Mutating an antibody against a DUF4313 domain-containing protein

A methionine in a loop, with a leucine and a proline close by, marks one side of the site on this DUF4313 domain-containing protein from the Terrabacteria group. The binder is an antibody Fv. Every structure and outcome here is computed, and nothing has been measured.

Target: MKESIGNFKGDNLYLTVASYQNNKRIYVGVDTEEESYADLTINLTDLMIPDEDYIFVNGDMTRDLRNFLEEKGIISESIETYQYNMGKYDMVQVDFDLLKQYDPDGFKDFKETKSKDMEI

Starting design: VH: EVQLVQSGAEVKKPGESLKISCKGSGYDITYLPIGWVRQMPGKGLEWMGFINAFSSRINYAPSFQGQVTISADKSISTAYLQWSSLKASDTAMYYCAREVFKKFVRTSDSWGQGTLVTVSS VL: DIQMTQSPSSLSASVGDRVTITCRASQSINNKLAWYQQKPGKAPKLLIYAASYLYSGVPSRFSGSGSGTDFTLTISSLQPEDFATYYCQQSYDEPWTFGQGTKVEIK

Modelled complex:
């Protein structure tokens, strides 16, 4: 069973870590005990990332939930803001140690997928 | 491995212009912030500013604002530092460095070999 | 601008000595501090990031500590190859200022 990242507005929240299929970038979602709550990441495939622990914040992420994740140390403050198509997206860094803590199985699968993608 | 290769040493006279370069080896550095650092003879390190060519964001340290121009050419993966009119006080070693985040903290994890600029009459 | 003050400005030590270099920020910078080593004629090299994390390939005799305003770089057993100048740098607020440097000379 996964550890909760804490209570947000009456719900215990949990992280889901996975990989985007097309470019193997990290996916991070935020869930309640019963259902999906929000996607933290968005896969802007045309934009480069400096390293595997950089992500673009989903535009649907509310300021309150984002503040909560920052207070927990799960994500950094904004590193850079990018104009992409008709929207603006923040790039932040995610703490891989905390992702491993809150979804050890999902993080393990992500790292194994990255290792396989790097091998020939 | 990331390598930053800088243009060669320059000997110039006051009032001349100069543009020095920093090119990434093994990847396109215009997608990463590239910082510039000055080291005057016998002195310490001074951060001058950076460019993220992809986002078009350029920031200068206040003491360098208006004194130099930082730019990039995406088509050849190259960042530049440029003077329109050199002064003798511009004599220094100039480094470029890759700016990345590690544990949420910005750091310069890869550095060019440096470009020595000598300005004398 | 955030001022970074290193102490001492220089020191001489023998191989095997424990060496301590301090860096003080003019305001809190949390853990947003890096340490660099620069040998004569060479580019700086990253040693420590985020105040206390050892950069890949850096010998374990190097360590960093501190948070807020007071930071320390420690070399637990000085080696001949550690003759260099050491710089701290804050990245809390632009411009990312360096300390003035600490020159370590081997006796």
């Amino acid at each position: 069973m996964k550890e909760s990242i804490g209570n947000f507005k009456g719900d215990n929240l949990y992280l889901t870590v996975a990989s985007y299929q097309n470019n193997k970038r990290i996916y991070v979602g935020v869930d309640t005990e019963e259902e999906s709550y929000a996607d933290l990441t968005i896969n802007l495939t045309d934009l480069m990332i400096p390293d595997e622990d950089y992500i673009f914040v989903n535009g649907d992420m509310t300021r309150d939930l984002r503040n909560f994740l920052e207070e927990k140390g799960i994500i950094s403050e904004s590193i850079e803001t990018y104009q992409y198509n008709m929207g603006k997206y923040d790039m932040v860094q995610v703490d891989f140690d905390l992702l491993k803590q809150y979804d050890p199985d999902g993080f393990k699968d992500f790292k194994e997928t990255k290792s396989k993608d790097m091998e020939i | 491995e990331v390598q930053l290769v800088q243009s060669g040493a320059e000997v110039k006279k006051p009032g001349e212009s100069l543009k020095i370069s920093c090119k990434g080896s093994g990847y396109d550095i215009t997608y990463l912030p590239i910082g510039w650092v000055r080291q005057m003879p016998g002195k310490g390190l001074e951060w001058m500013g950076f460019i993220n060519a992809f986002s078009s964001r350029i920031n200068y340290a206040p003491s360098f604002q208006g004194q130099v121009t930082i730019s990039a050419d995406k088509s050849i993966s190259t960042a530049y530092l440029q003077w329109s009119s050199l002064k003798a006080s511009d004599t220094a070693m100039y480094y470029c460095a890759r700016e990345v985040f590690k544990k949420f903290v910005r750091t310069s994890d890869s550095w060019g070999q440096g470009t020595l600029v000598t300005v004398s009459s | 601008d955030i001022q970074m003050t290193q102490s001492p400005s220089s020191l001489s030590a023998s191989v095997g000595d424990r060496v301590t270099i301090t860096c003080r920020a003019s305001q809190s910078i949390n853990n947003k501090l890096a340490w660099y080593q620069q040998k004569p004629g060479k580019a700086p090299k990253l040693l420590i990031y985020a105040a206390s994390y050892l950069y890949s390939g850096v010998p374990s005799r190097f360590s960093g500590s501190g948070s807020g305003t007071d930071f320390t770089l420690t070399i637990s057993s000085l080696q001949p190859e550690d003759f260099a100048t050491y710089y701290c740098q804050q990245s809390y607020d632009e411009p990312w200022t360096f300390g003035q440097g600490t020159k370590v000379e081997i006796k």

Numbering is sequential along each chain, not by an antibody scheme. At the start, heavy Y31, L32 and F54 cover the target loop from L47 to P50, while heavy S55 and R57 engage target E80. In CDR-H3, heavy F101 and F104 lie against the strands around target Q93. Heavy K103 pairs with target D97, and light K32 with target E77. Each variant is made from the working design, the best so far.

Variant 1. With heavy N52L and V100A, the predicted interaction with the target is weakened. Heavy N52 only grazes target E80 and Y82, whereas leucine rests against E80. Heavy position 100 stays at the margin of target Y54. However, heavy F54, S55 and R57 lose packing against target L47, Y82 and E80 respectively, suggesting that CDR-H2 sits less snugly. Neither mutation is kept.

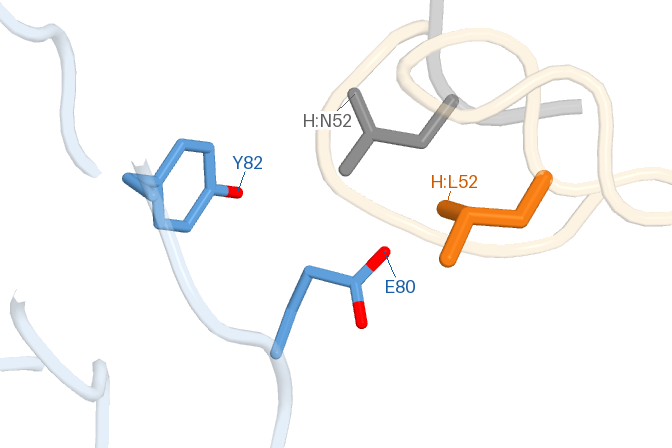
Heavy N52L beside target E80 and Y82, with the old side chain gray, the new one orange and target residues blue. These views use one predicted model apiece and draw its polar contacts as dashes; the text goes by what most predictions agree on, which may be fewer bonds.

Variant 2. With heavy L32K and K102F introduced, predicted affinity falls sharply, and the complex cannot be modelled reliably. Heavy L32 normally lies against target P50, while heavy K102 hardly reaches target Q93. A charge may be a poor substitute against the nonpolar proline ring, though the mutations are not tested separately. Both are dropped.

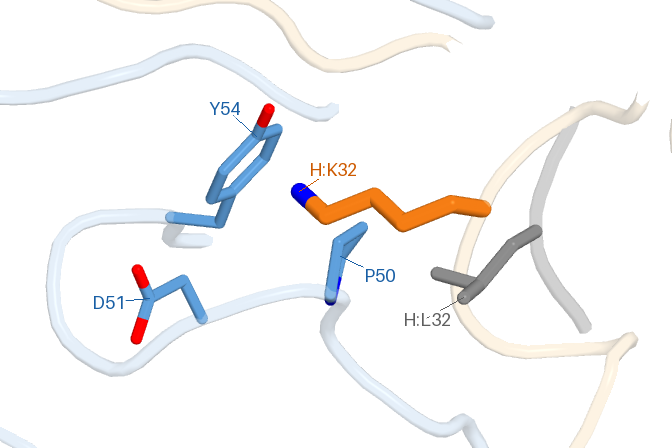
Heavy L32K, laid onto the earlier pose, with target P50, D51 and Y54.

Variant 3. The heavy F101T and K103R variant is expected to bind far more weakly than the working design, and no dependable pose emerges. Heavy F101 packs against target Y54 and I79, with backbone hydrogen bonds to target Y54 and Q93. Arginine retains the charge that pairs with target D97, so losing the aromatic ring is the likelier cause. The pair is discarded.

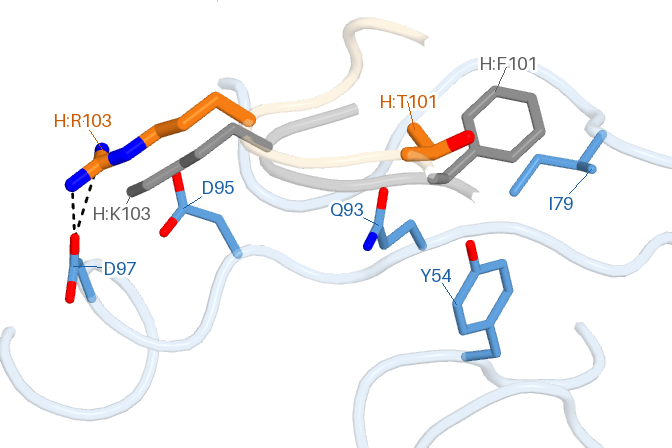
Heavy F101T and K103R with target Y54, I79, Q93, D95 and D97.

Variant 4. Where heavy Y31P and K102Y are made, predicted affinity climbs. In CDR-H1, heavy Y31 meets only target M48, but proline reaches both M48 and P50. Its compact ring may nest better against this nonpolar loop. Heavy Y102 remains as peripheral as the lysine, and heavy F104 gains contact with target I74. This becomes the working design.

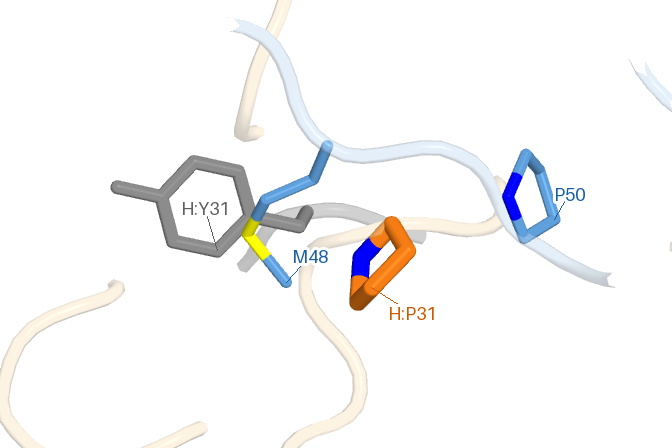
Heavy Y31P with target M48 and P50.

Variant 5. Following heavy P31W and Y102K, the target is predicted to be bound less well. Tryptophan keeps the contact with target M48 but loses P50, resembling the original tyrosine. Heavy position 102 still only brushes target Q93. The pattern suggests that a large ring at heavy position 31 fits less well, and the working design stands.

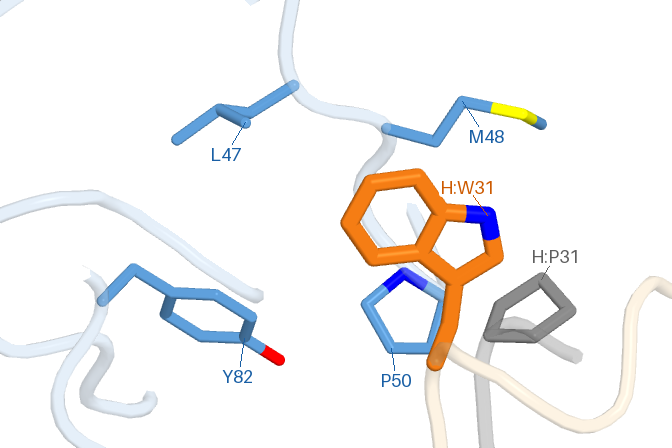
Heavy P31W with target L47, M48, P50 and Y82.

Variant 6. In the heavy F101N and F104W variant, the modelled interaction is greatly weakened, leaving no trustworthy pose. Heavy F104 ordinarily nestles between target G73 to S76 and Q93 to D95, with a backbone hydrogen bond to Q93. Tryptophan may crowd that space, while asparagine removes the ring that covers target I79. Neither is retained.

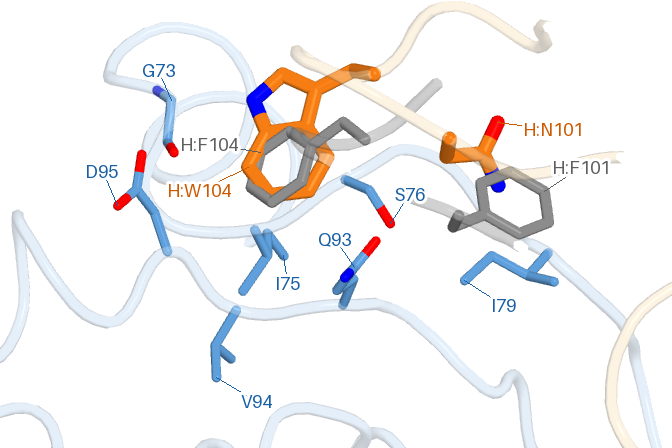
Heavy F104W and F101N with target G73, I75, S76, I79 and Q93 to D95.

Variant 7. With heavy L32I and F104L introduced, computed affinity drops steeply and the binder's placement is uncertain. Both mutations preserve hydrophobicity but alter shape. Isoleucine branches nearer the backbone, opposite target P50, and leucine offers less surface than the ring it replaces beside target Q93. Their separate effects are unknown, and both are set aside.

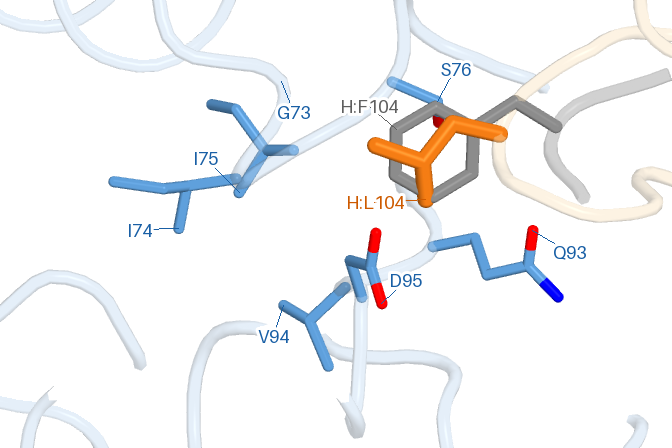
Heavy F104L with target G73 to S76 and Q93 to D95.

Variant 8. The heavy S55N and K103D variant will presumably bind much more weakly, with no reliable pose predicted. Heavy S55 hydrogen-bonds to target E80 and sits against target Y82, an arrangement the longer asparagine may not match. Aspartate replaces the salt bridge to target D97 with likely repulsion. The working design is unchanged.

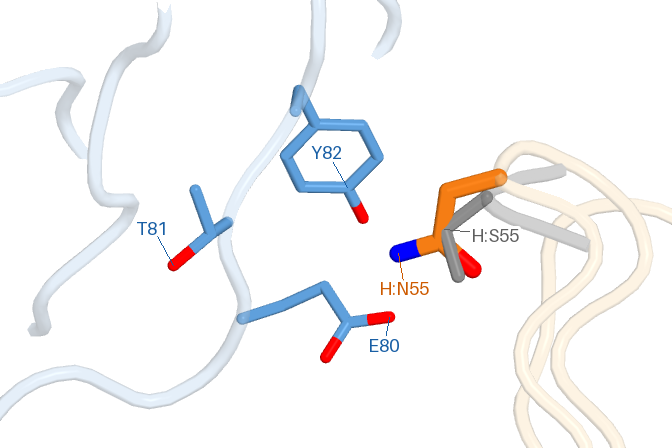
Heavy S55N, laid onto the earlier pose, with target E80, T81 and Y82.

Variant 9. Where heavy N52K and F54W are made, predicted affinity plunges and the model finds no convincing arrangement. Heavy N52 has little contact to lose, but heavy F54 already lies against target L47, M48 and Y82. A larger ring may not fit there, or the lysine may be awkwardly buried. Both are left behind.

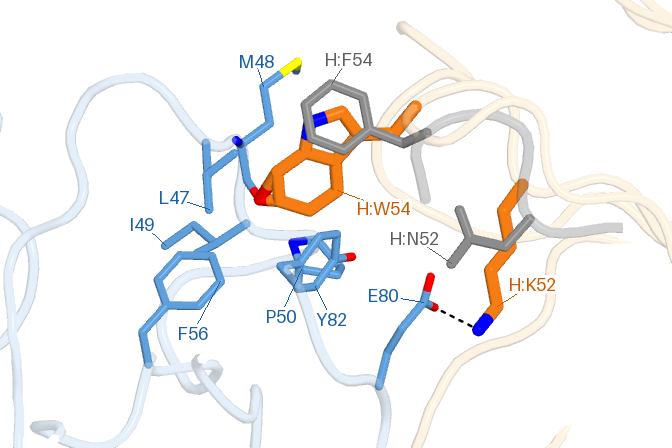
Heavy F54W and N52K with target L47 to P50, E80 and Y82.

Variant 10. Following heavy F101L and Y102E, predicted binding is far worse, again without a credible pose. Leucine may not reproduce the flat ring's fit against target I79. Glutamate replaces a residue that scarcely meets target Q93, but adds negative charge near an acidic surface. Neither goes forward.

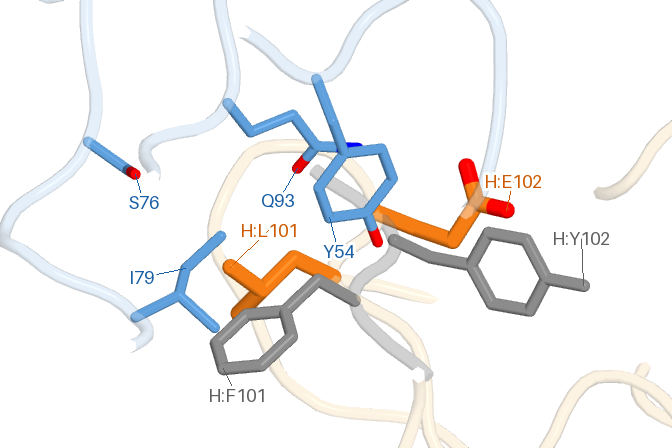
Heavy F101L and Y102E with target Y54, S76, I79 and Q93.

Variant 11. In the heavy P31S and N52W variant, the predicted interaction is strengthened. Serine gives up the proline's packing and only skims target P50. Tryptophan turns a marginal position into a broad contact with target P50 and I79, which plausibly outweighs that loss. Heavy F54 trades target L47 and Y82 for I49 and P50, and heavy L32 leaves P50. Both mutations enter the working design.

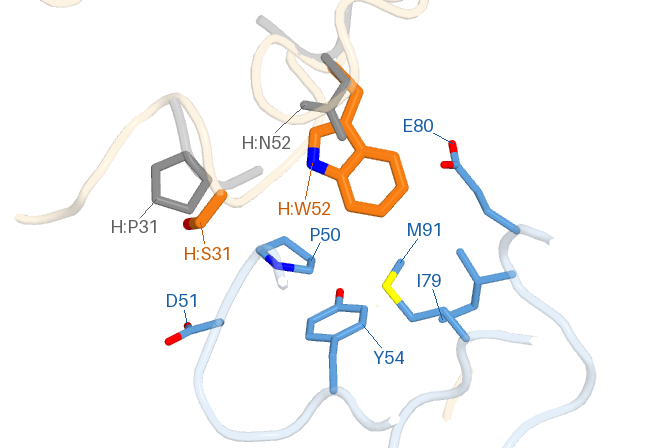
Heavy N52W and P31S, with the old binder laid onto the new pose, near target P50, Y54, I79 and E80.

Variant 12. With heavy F54L and F104L introduced, predicted affinity falls. Heavy L54 keeps target M48 and P50 but loses I49 and M91. Heavy L104 loses target I74, although it holds the other contacts and makes a backbone hydrogen bond to target Q93. Added packing by heavy L32, S55 and R57 apparently fails to compensate. The pair is not kept, though it shows that leucine at heavy position 104 can support a pose.

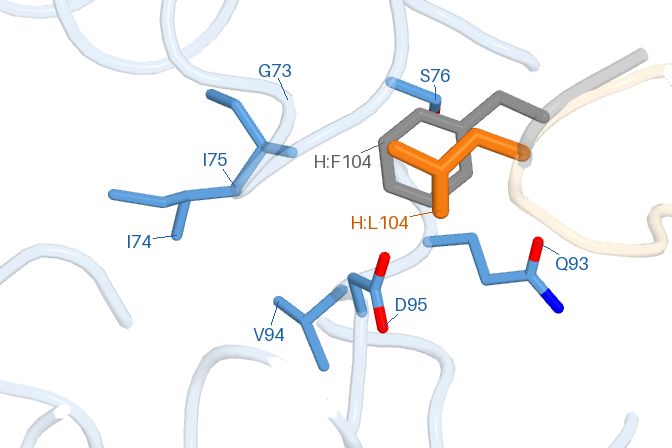
Heavy F104L with target G73 to S76 and Q93 to D95.

Variant 13. The heavy F54Q variant is expected to bind far more strongly than the working design. Phenylalanine packs against target M48, I49, P50 and M91. Glutamine instead lies along target L47, M48 and Y82, hydrogen-bonding to the M48 backbone and to Y82. Its amide appears to satisfy polar groups that a hydrocarbon cannot. Heavy W52 leaves target P50 and hydrogen-bonds to Y82, while heavy L32 settles against target P50 and Y54. Heavy K103 loses a salt bridge to target D95. This lone mutation accounts for the gain and is carried forward.

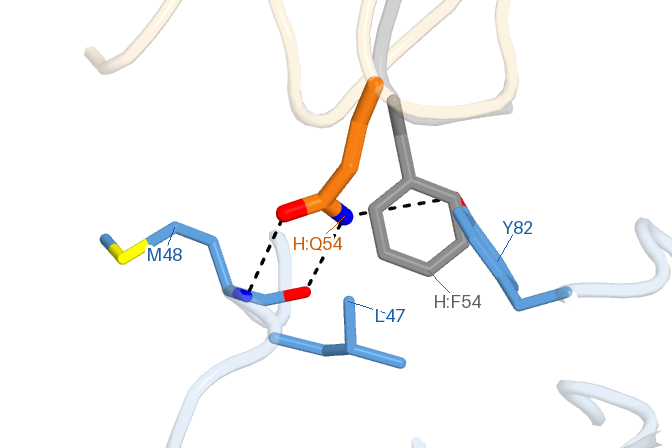
Heavy F54Q, with the old binder laid onto the new pose, beside target L47, M48 and Y82.

Variant 14. Where heavy Y102K is made, predicted affinity is essentially preserved. Either side chain only brushes target Q93. This suggests that heavy position 31 drove the outcomes of variants 4 and 5, although the background has since changed. The tyrosine stays.

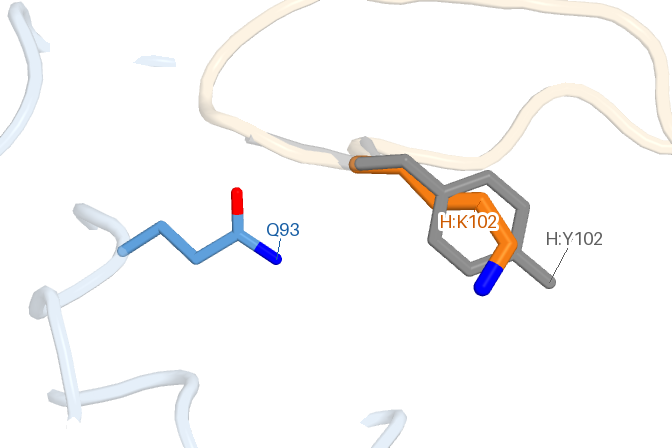
Heavy Y102K beside target Q93.

Variant 15. Following heavy S55T and F101Y, the target is predicted to be bound about as well as before. Threonine keeps the hydrogen bond to target E80 and the packing against E80 and Y82. Tyrosine reproduces the phenylalanine's contacts with target Y54, I79 and Q93, while heavy Q54 loses touch with target L47. Preserving the hydroxyl and the ring seems sufficient, but neither mutation is adopted.

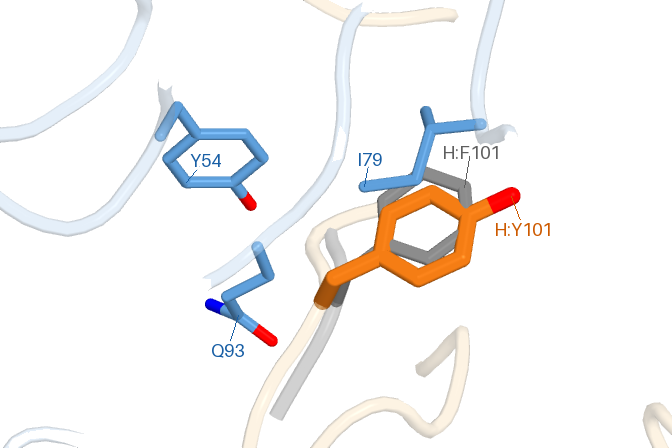
Heavy F101Y with target Y54, I79 and Q93.

The best design is variant 13, which carries heavy Y31S, N52W, F54Q and K102Y. It is predicted to bind far better than the starting design, with a confidently modelled interface.

Final design: VH: EVQLVQSGAEVKKPGESLKISCKGSGYDITSLPIGWVRQMPGKGLEWMGFIWAQSSRINYAPSFQGQVTISADKSISTAYLQWSSLKASDTAMYYCAREVFYKFVRTSDSWGQGTLVTVSS VL: DIQMTQSPSSLSASVGDRVTITCRASQSINNKLAWYQQKPGKAPKLLIYAASYLYSGVPSRFSGSGSGTDFTLTISSLQPEDFATYYCQQSYDEPWTFGQGTKVEIK

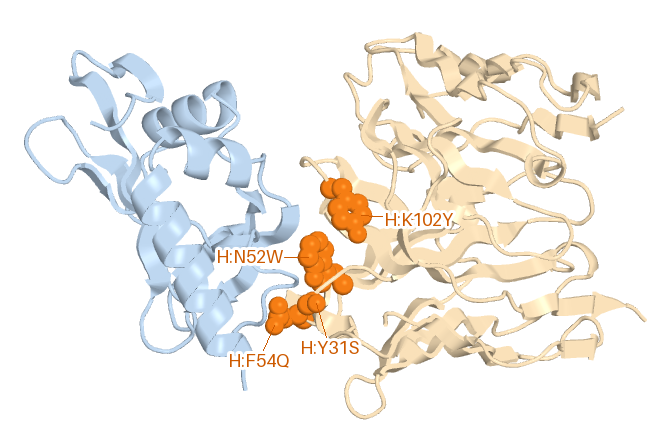
The final complex, with the target pale blue, the binder pale orange and side chains that differ from the start as orange spheres.

Against this target, the predictions most clearly favor glutamine at heavy position 54, bonding to target Y82 and the M48 backbone. They also favor tryptophan at heavy 52 over target I79, with a small residue at heavy 31 and leucine at heavy 32 facing target P50. CDR-H3 fares best with phenylalanine or tyrosine at heavy 101 and phenylalanine at heavy 104, their backbones bonding to target Q93. Heavy 102 accepts lysine or tyrosine. Serine or threonine at heavy 55 suits target E80, and the positive charges of heavy R57, heavy K103 and light K32 complement target E80, D97 and E77. On the less certain evidence of paired mutations, the predictions disfavor nonaromatic residues at heavy 101, resizing heavy F104, large rings at heavy 31 and acidic residues at heavy 102 or 103.